Tuning a nanobody against ribosomal protein bL21

The target is bL21, a protein of the large subunit of the bacterial ribosome: MYAIVEIAGQQFKIEKGRYIYTHRLSGEVDAALASDQVKVLLVDNAGTITVGAPTVTGATVSATILEHLKGEKVIVFKKKRRKGYKKKNGHRQYLTKLQINDITI

The starting binder is a nanobody of 119 residues: EVQLVESGGGLVQAGGSLRLSCAASGFISEDYLTGWYRQAPGKQRVVVASIFSTGKINYANSVKGRFTISRDNAKNTVYLQMNSLKPEDTAVYYCARLDIDGDLVFTSWGQGTQVTVSS

The predicted pose of the binder on its target:
């Protein structure tokens, strides 16, 4: 089972038990991700696909903030993705590491 | 970034047929979903049909048996064959493509094409 979600203006493919790096979120380390900080756009439950319009009704994501950090690796990441990016002039990338605990539909 | 161009919309009488096309260019992912969405005046945009890069297909219940999604990989084009059209199918139809690259997803939308079904 995986979901496509929007968090902090970015879209991610997420799975239970994995972690992702998002743009900086409000919230303390070890806090749960608030329900208004995530939009579930699509869920693939073992081949049964539910596409949101705009969100998947009744779908929830349980996630925990693991740390907040400064992302030096984002510059290398942007070079690998040469097309489709809007450049952010002069910004350091402040990131939040999220543990994906569960996806419920 | 993927650019999407829809075509094939127009005015048709109830019971008629239309074929929508969505041509994609500039995509960067082998792992993707392409879909057709529609938005009627004053309503939310809803999914109509979708096709994964694997060939897996899904339809909204309201269009099953009437609409067929297909693709031509050589042309990077996805089609929506709409048969037995009803006035309630009247909407702006959008093509959208989700490209998955690791943990990140990039979504592209077409400009939309109007489909009007008269009684």
């Amino acid at each position: 089972m995986y979901a496509i979600v929007e968090i902090a203006g970015q879209q991610f493919k997420i799975e239970k038990g994995r972690y992702i790096y998002t743009h900086r979120l409000s919230g303390e380390v070890d806090a749960a991700l608030a329900s208004d900080q995530v939009k579930v756009l699509l869920v693939d439950n073992a081949g049964t696909i539910t596409v949101g319009a705009p969100t998947v009704t009744g779908a929830t994501v349980s996630a925990t903030i693991l740390e907040h950090l400064k992302g030096e690796k984002v510059i290398v990441f942007k070079k690998k993705r040469r097309k489709g990016y809007k450049k952010k002039n002069g910004h350091r990338q402040y990131l939040t590491k999220l543990q994906i605990n569960d996806i419920t539909i | 970034e993927v650019q999407l161009v829809e075509s094939g919309g127009g005015l048709v009488q109830a019971g008629g047929s239309l074929r929508l096309s969505c041509a994609a260019s500039g995509f960067i992912s082998e792992d993707y979903l392409t879909g057709w969405y529609r938005q009627a005046p004053g309503k939310q945009r809803v999914v109509v049909a979708s096709i994964f890069s694997t060939g897996k297909i899904n339809y909204a219940n309201s269009v099953k048996g009437r609409f067929t999604i297909s693709r031509d990989n050589a042309k990077n084009t996805v089609y929506l064959q709409m048969n037995s059209l009803k006035p309630e199918d009247t909407a702006v139809y959008y093509c959208a493509r989700l490209d998955i690259d690791g943990d990140l997803v990039f979504t592209s939308w077409g400009q939309g094409t109007q489909v009007t079904v008269s009684s």

The site lies mostly on beta strands and has two parts. In one, the nanobody's third binding loop, CDR3, forms backbone hydrogen bonds with the target's Gln11 and Lys13 and rests against its Ile4 and Phe12. In the other, CDR2 and the framework cover the target's Gly47, Ile49, Val51 and Ala53. Residues are numbered sequentially along each chain, without an antibody numbering scheme.

All structures and binding effects here are computed, and none is measured in a laboratory. Each trial makes one or more swaps in the current lead, the best design so far.

The first trial puts glutamine in place of Lys56, a CDR2 residue lying against the target's Gly47 and Ile49. Predicted affinity decreases, and the nanobody has no reliable placement on the target. Lysine's long stem, its positive charge or both may be useful here.

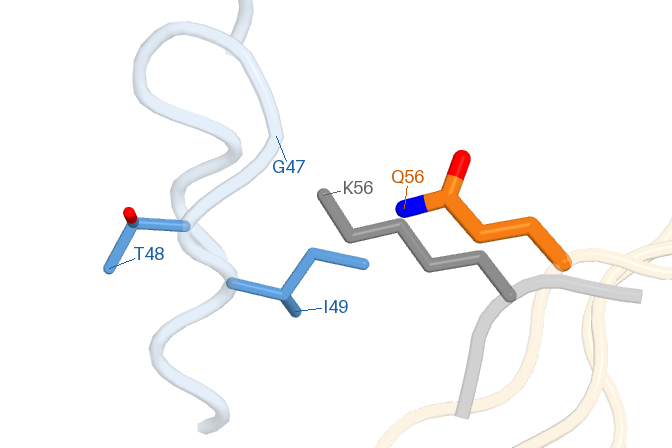
Glutamine (orange) in place of the binder's Lys56 (gray), with the target's Gly47, Thr48 and Ile49 in blue. These views use one predicted model apiece and draw its polar contacts as dashes; the description keeps to bonds found in a majority of the models.

Trial 2 makes four swaps in CDR3: phenylalanine in place of Leu98, serine in place of Asp101, leucine in place of Gly102 and tyrosine in place of Phe106. Leu98 touches target Ile4, Asp101 has no steady partner, Gly102 grazes target Lys13, and Phe106 rests on target Tyr85. The calculation disfavors the set. It finds no dependable binding position, and although added bulk could crowd the loop, no single swap can be blamed.

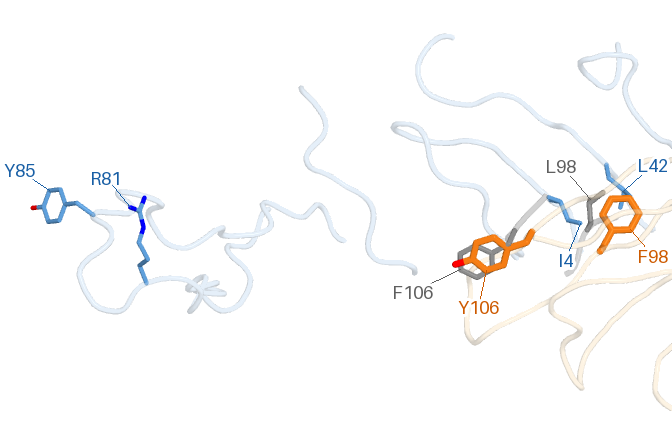
Phenylalanine in place of Leu98 and tyrosine in place of Phe106, with the target's Ile4, Leu42, Arg81 and Tyr85.

Trial 3 changes only the ring that meets target Tyr85, with aspartate in place of Phe106. Predicted affinity falls, and the arrangement of the complex becomes uncertain. A short, charged side chain is probably a poor substitute for an aromatic surface.

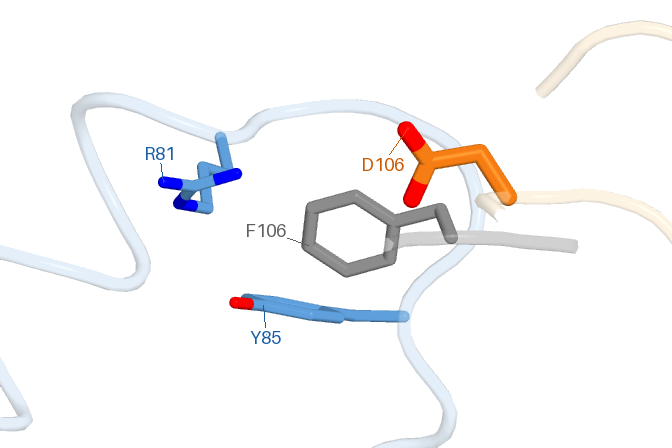
Aspartate in place of Phe106, overlaid on the earlier design's pose, with the target's Arg81 and Tyr85.

Next comes glutamine in place of Asp101, which has no lasting contact with the target. Predicted affinity is essentially unchanged, and the swap is not kept. Glutamine finds no partner either, suggesting that the charge here matters little.

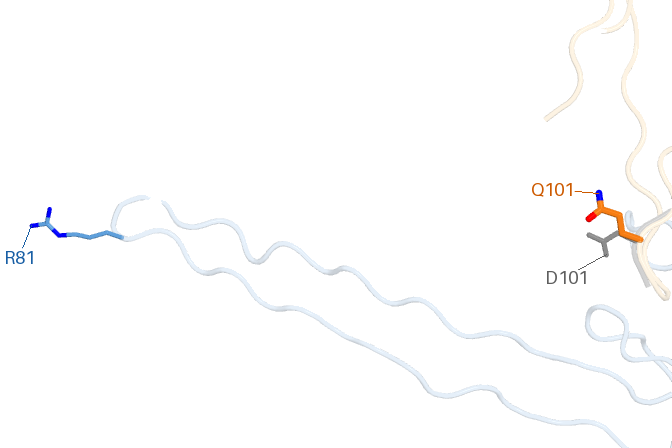
Glutamine in place of Asp101, with the target's Arg81.

Trial 5 puts arginine in place of Asn58, a CDR2 neighbor of target Ile49. This swap is disfavored by the calculation, which cannot place the binder with confidence. A long, charged side chain may be unwelcome beside this hydrophobic patch.

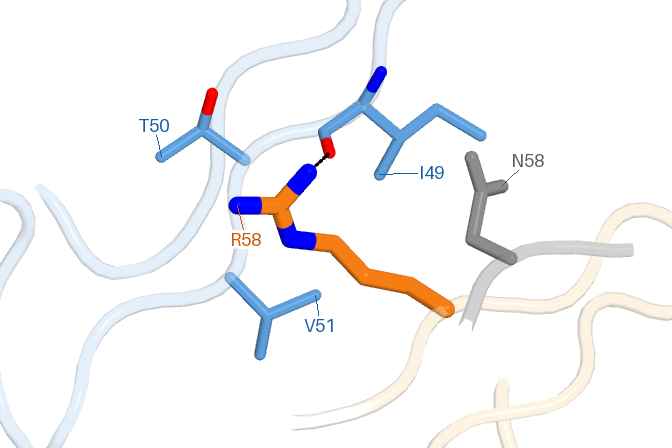
Arginine in place of Asn58, with the target's Ile49, Thr50 and Val51.

Trial 6 alters the same contact with target Ile49, using methionine in place of Asn58. The calculation shows no real preference, so the starting design remains the current lead. Methionine reaches the target's Ile49 and Val51, while binder Phe52 picks up target Leu42. A flexible, uncharged chain seems tolerated, but extra contacts need not make a better design.

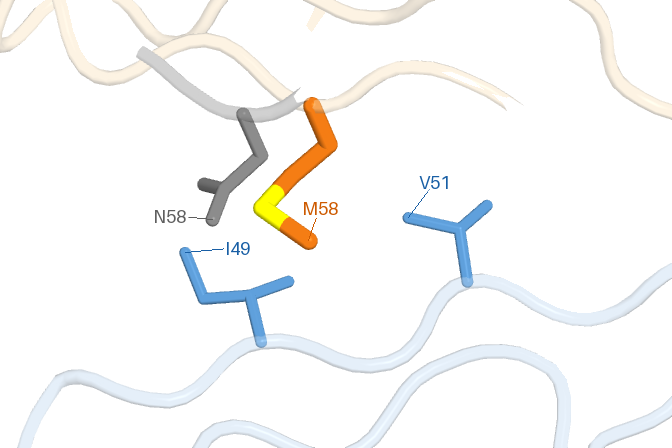
Methionine in place of Asn58, with the target's Ile49 and Val51.

In CDR1, trial 7 puts glutamine in place of Asp31, which only brushes target Lys13. Predicted affinity decreases, and no clear binding position emerges. Aspartate may attract the lysine even with little direct contact, something a neutral amide would do less well.

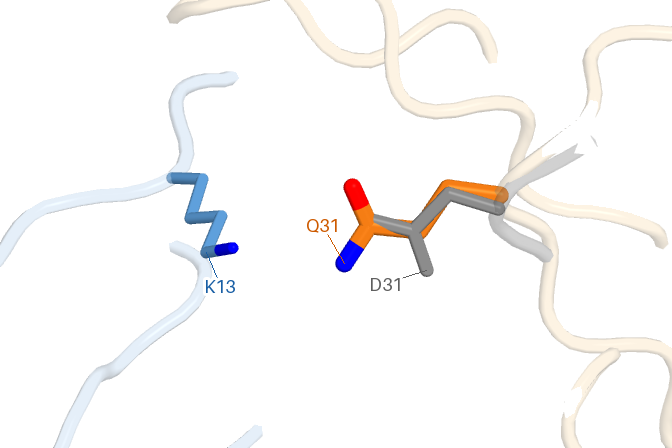
Glutamine in place of Asp31, with the target's Lys13.

Trial 8 tries proline in place of Phe106, the partner of target Tyr85. The calculation disfavors it and leaves the complex poorly defined. Like aspartate, proline removes the aromatic ring, and it may also restrict the CDR3 backbone.

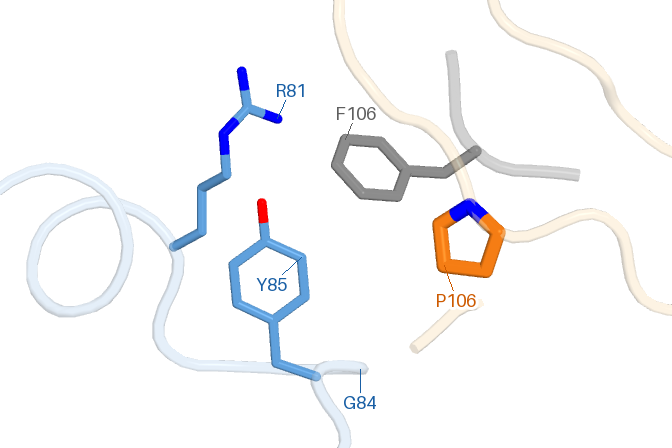
Proline in place of Phe106, overlaid on the earlier design's pose, with the target's Arg81, Gly84 and Tyr85.

Trial 9 puts histidine in place of Leu98, which sits against target Ile4. Predicted affinity increases sharply, and this design becomes the current lead. Histidine still touches Ile4, but the nanobody shifts: its Leu104 gains target Gln10, and its Val46 leaves target Ala53. A compact, partly polar ring may seat CDR3 better, though the contacts alone do not explain so large a gain.

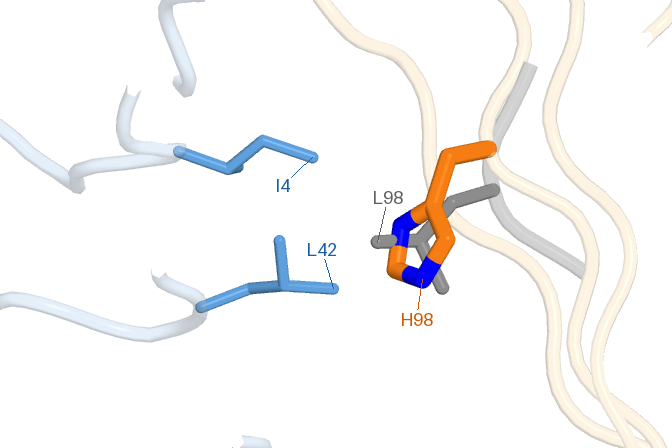
Histidine in place of Leu98, with the target's Ile4 and Leu42.

Trial 10 combines serine in place of Gly26, arginine in place of Ser29 and methionine in place of Leu33, all in CDR1, with proline in place of Asn58. The first two positions have no steady target contact. Leu33 skims the target's Tyr2 and Leu42, and Asn58 now skims its Gly47 and Ile49. The combination is strongly disfavored by the calculation.

Met33 settles on target Leu42 and Pro58 on target Ile49. The binder also moves, bringing its Val46 onto target Ala53 and its Lys56 onto Ile49, while its Tyr37 loses target Val51 and its His98 loses target Ile4. Those losses may outweigh the gains, but they cannot be traced to one swap.

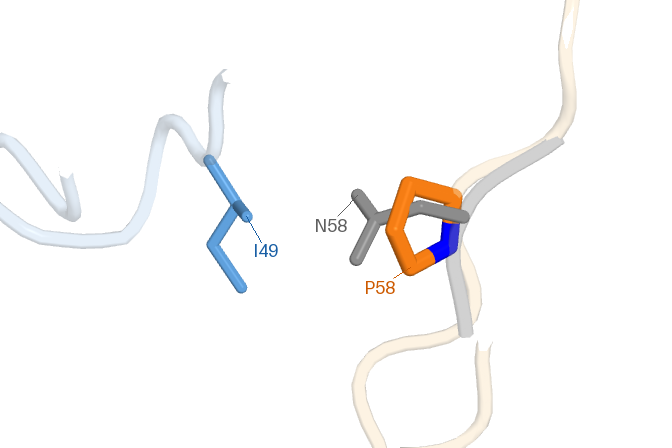
Proline in place of Asn58 beside the target's Ile49, with the earlier binder overlaid on the new pose.

Trial 11 spans all three loops, with valine in place of Leu33, serine in place of Phe52, arginine in place of Lys56 and arginine in place of Leu104. Beforehand, Leu33 lightly touches target Tyr2 and Leu42, Phe52 leans on target Ile49, Lys56 grazes target Gly47, and Leu104 lies against target Gln10 and Phe12. The calculation favors the set, and all four swaps join the current lead.

Val33 meets target Leu42 and Ile49, while Ser52 hardly reaches the latter. Arg56 forms a salt bridge with target Asp44 and lies along Gly47 and Ile49. Arg104 keeps leucine's partners and adds a hydrogen bond to the backbone of target Gln11. Both arginines seem to use their stems for packing and their tips for polar bonds.

As the pose shifts, binder Asn58 gains a hydrogen bond to the backbone of target Ile49, binder Tyr37 reaches target Ala53, and binder Ile100 reaches target Tyr2. Binder Asp103 leaves target Ile20. This trial alone cannot divide the credit.

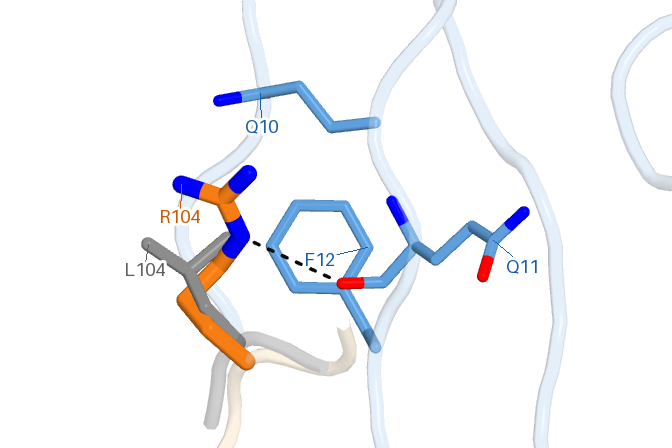
Arginine in place of Leu104, with the target's Gln10, Gln11 and Phe12.

Trial 12 puts valine in place of Ile100, a CDR3 residue spanning the target's Tyr2, Ile4 and Lys13. Predicted affinity drops. Valine keeps only Lys13, and binder Val33 loses target Ile49. Isoleucine's one extra carbon apparently provides the reach this surface needs.

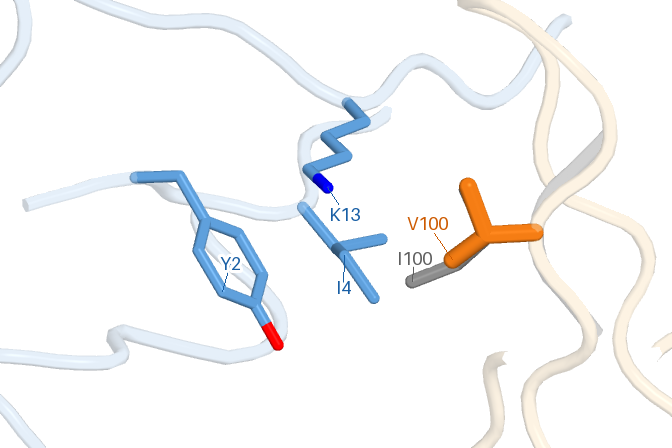
Valine in place of Ile100, with the target's Tyr2, Ile4 and Lys13.

Trial 13 brings serine in place of Asn58, aspartate in place of Gly102, tryptophan in place of Asp103 and glutamine in place of Phe106. Asn58 and Asp103 bond to the target backbone at Ile49 and Lys13, respectively. Gly102 brushes target Lys13, and Phe106 by now only grazes target Gln11. Together, the swaps decrease predicted affinity.

Trp103 keeps the backbone bond and gains target Phe12, and binder Thr107 adds a backbone hydrogen bond to target Gln11. Positions 102 and 106 remain marginal. However, Ser58 loses the bond to Ile49, and binder Arg104 loses its hold on target Gln10, Gln11 and Phe12. Tryptophan may displace the arginine, though its effect is not isolated.

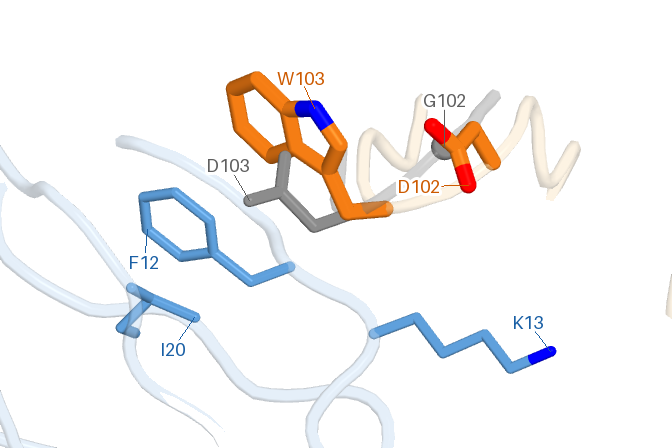
Tryptophan in place of Asp103 and aspartate in place of Gly102, with the target's Phe12, Lys13 and Ile20.

Trial 14 puts threonine in place of Ile57, a CDR2 residue with no steady target partner. The swap is favored by the calculation and enters the current lead. Threonine has no steady partner either, so contacts do not explain the gain. One possibility is an indirect effect on its binder neighbors, Arg56 and Asn58.

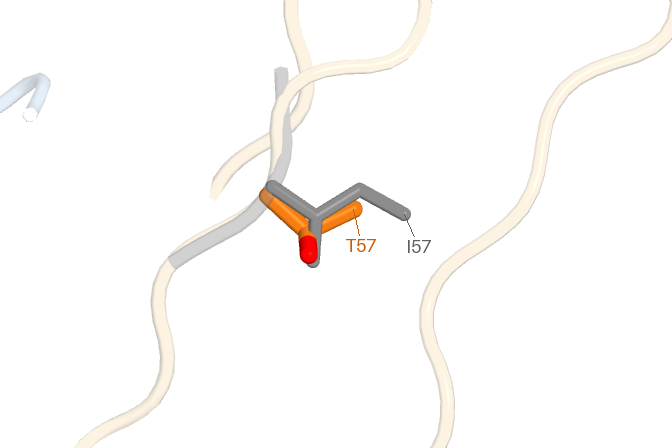
Threonine in place of Ile57, with no target residue near enough to be drawn.

Trial 15 tries tyrosine in place of Val105, which sits among the target's Ile4, Gln11, Phe12 and Lys13 and pairs its backbone with that of Gln11. Predicted affinity decreases steeply, and the binder has no trustworthy placement. The large ring probably cannot fit where valine does without prying the backbones apart.

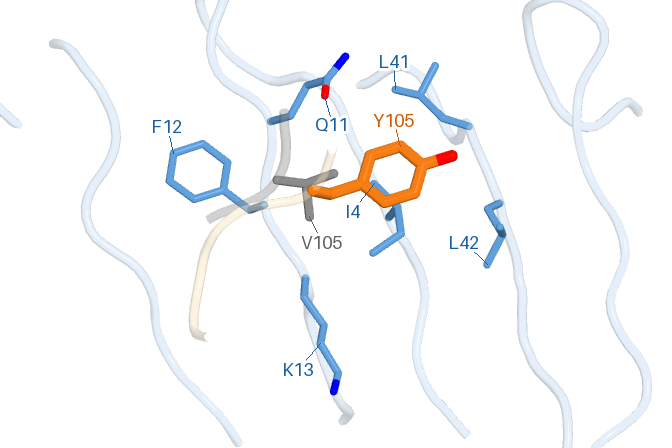
Tyrosine in place of Val105, with the target's Ile4, Gln11, Phe12, Lys13, Leu41 and Leu42.

Trial 16 puts the original phenylalanine in place of Ser52, which scarcely touches target Ile49. The calculation strongly disfavors the reversal. Phe52 and binder Asn58 both press on Ile49, but binder Val33 loses that residue, binder Arg56 loses target Gly47, and binder Ile100 loses target Tyr2. In this setting, a small residue at 52 appears to leave room for the others to settle.

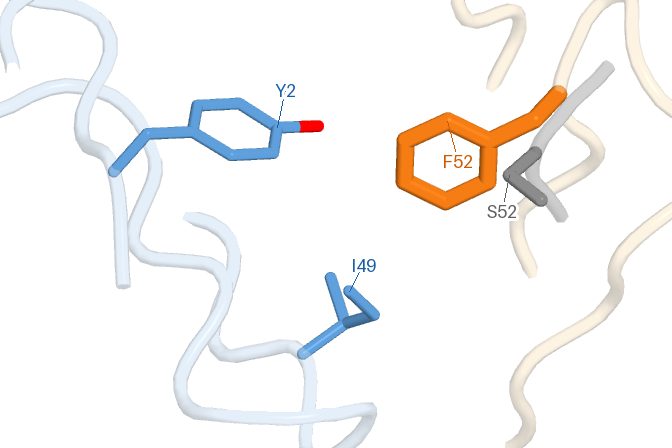
Phenylalanine in place of Ser52, with the target's Tyr2 and Ile49.

Trial 17 has tryptophan in place of Asn58, the hydrogen bond partner of target Ile49's backbone. The result is a large decrease in predicted affinity. Tryptophan loses the bond and only skims Ile49, while binder Val33 and Ile100 part from target Ile49 and Tyr2, respectively. Since methionine is tolerated in the starting design, rigid bulk may matter alongside the lost bond.

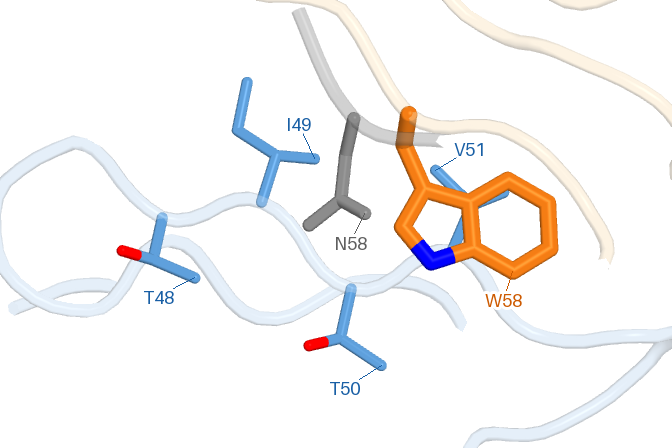
Tryptophan in place of Asn58, with the target's Thr48, Ile49, Thr50 and Val51.

Trial 18 puts tyrosine in place of Asp31, still in glancing contact with target Lys13. It is disfavored by the calculation, and tyrosine finds no lasting partner. Both this swap and the earlier glutamine remove a negative charge, which fits a useful attraction to the lysine without proving it.

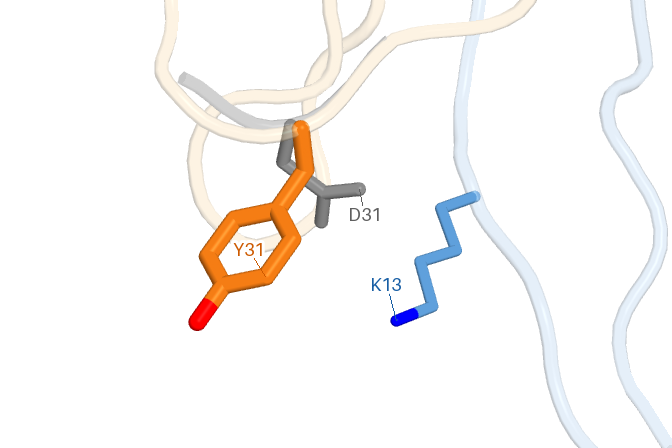
Tyrosine in place of Asp31, with the target's Lys13.

The best design overall comes from trial 14 and carries Val33, Ser52, Arg56, Thr57, His98 and Arg104. The calculation strongly favors it over the start and models its interface confidently. Its sequence is: EVQLVESGGGLVQAGGSLRLSCAASGFISEDYVTGWYRQAPGKQRVVVASISSTGRTNYANSVKGRFTISRDNAKNTVYLQMNSLKPEDTAVYYCARHDIDGDRVFTSWGQGTQVTVSS

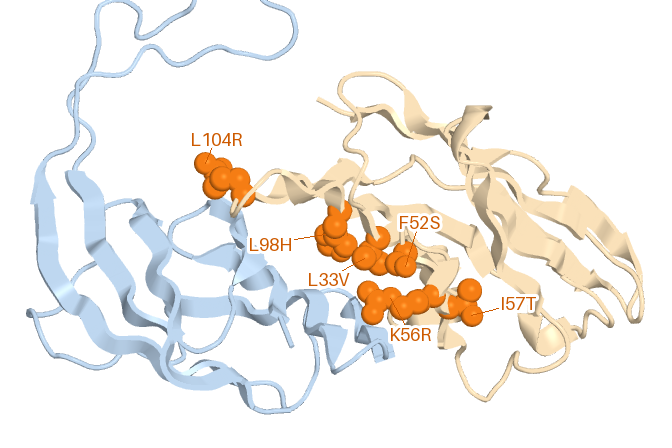
The final complex, with the target in pale blue, the binder in pale orange and the side chains that differ from the start as orange spheres.

The predictions favor a binder whose CDR3 pairs backbones with the target, through Asp103 to target Lys13 and Val105 to target Gln11, with binder Thr107 also bonding to Gln11. Around that pairing, they prefer compact valine at 105, isoleucine's reach at 100 and histidine at 98, all against target Ile4. Arginine at 104 suits target Gln10 through Phe12, though it is never tested alone.

On the other patch, the favored design covers target Leu42, Ile49, Val51 and Ala53 with binder Val33 and Tyr37. It has a small residue at 52, threonine at 57, asparagine at 58 bonding to the target backbone, and arginine at 56 reaching target Asp44. Val33 and Arg56 are likewise supported only as part of a group.

The predictions argue against large rings at binder positions 52, 58 and 105, shortening Ile100, or removing the acid at 31. In the starting design, they also disfavor glutamine at 56, arginine at 58, and aspartate or proline at 106. Above all, they favor side chains sized to let both patches engage at once.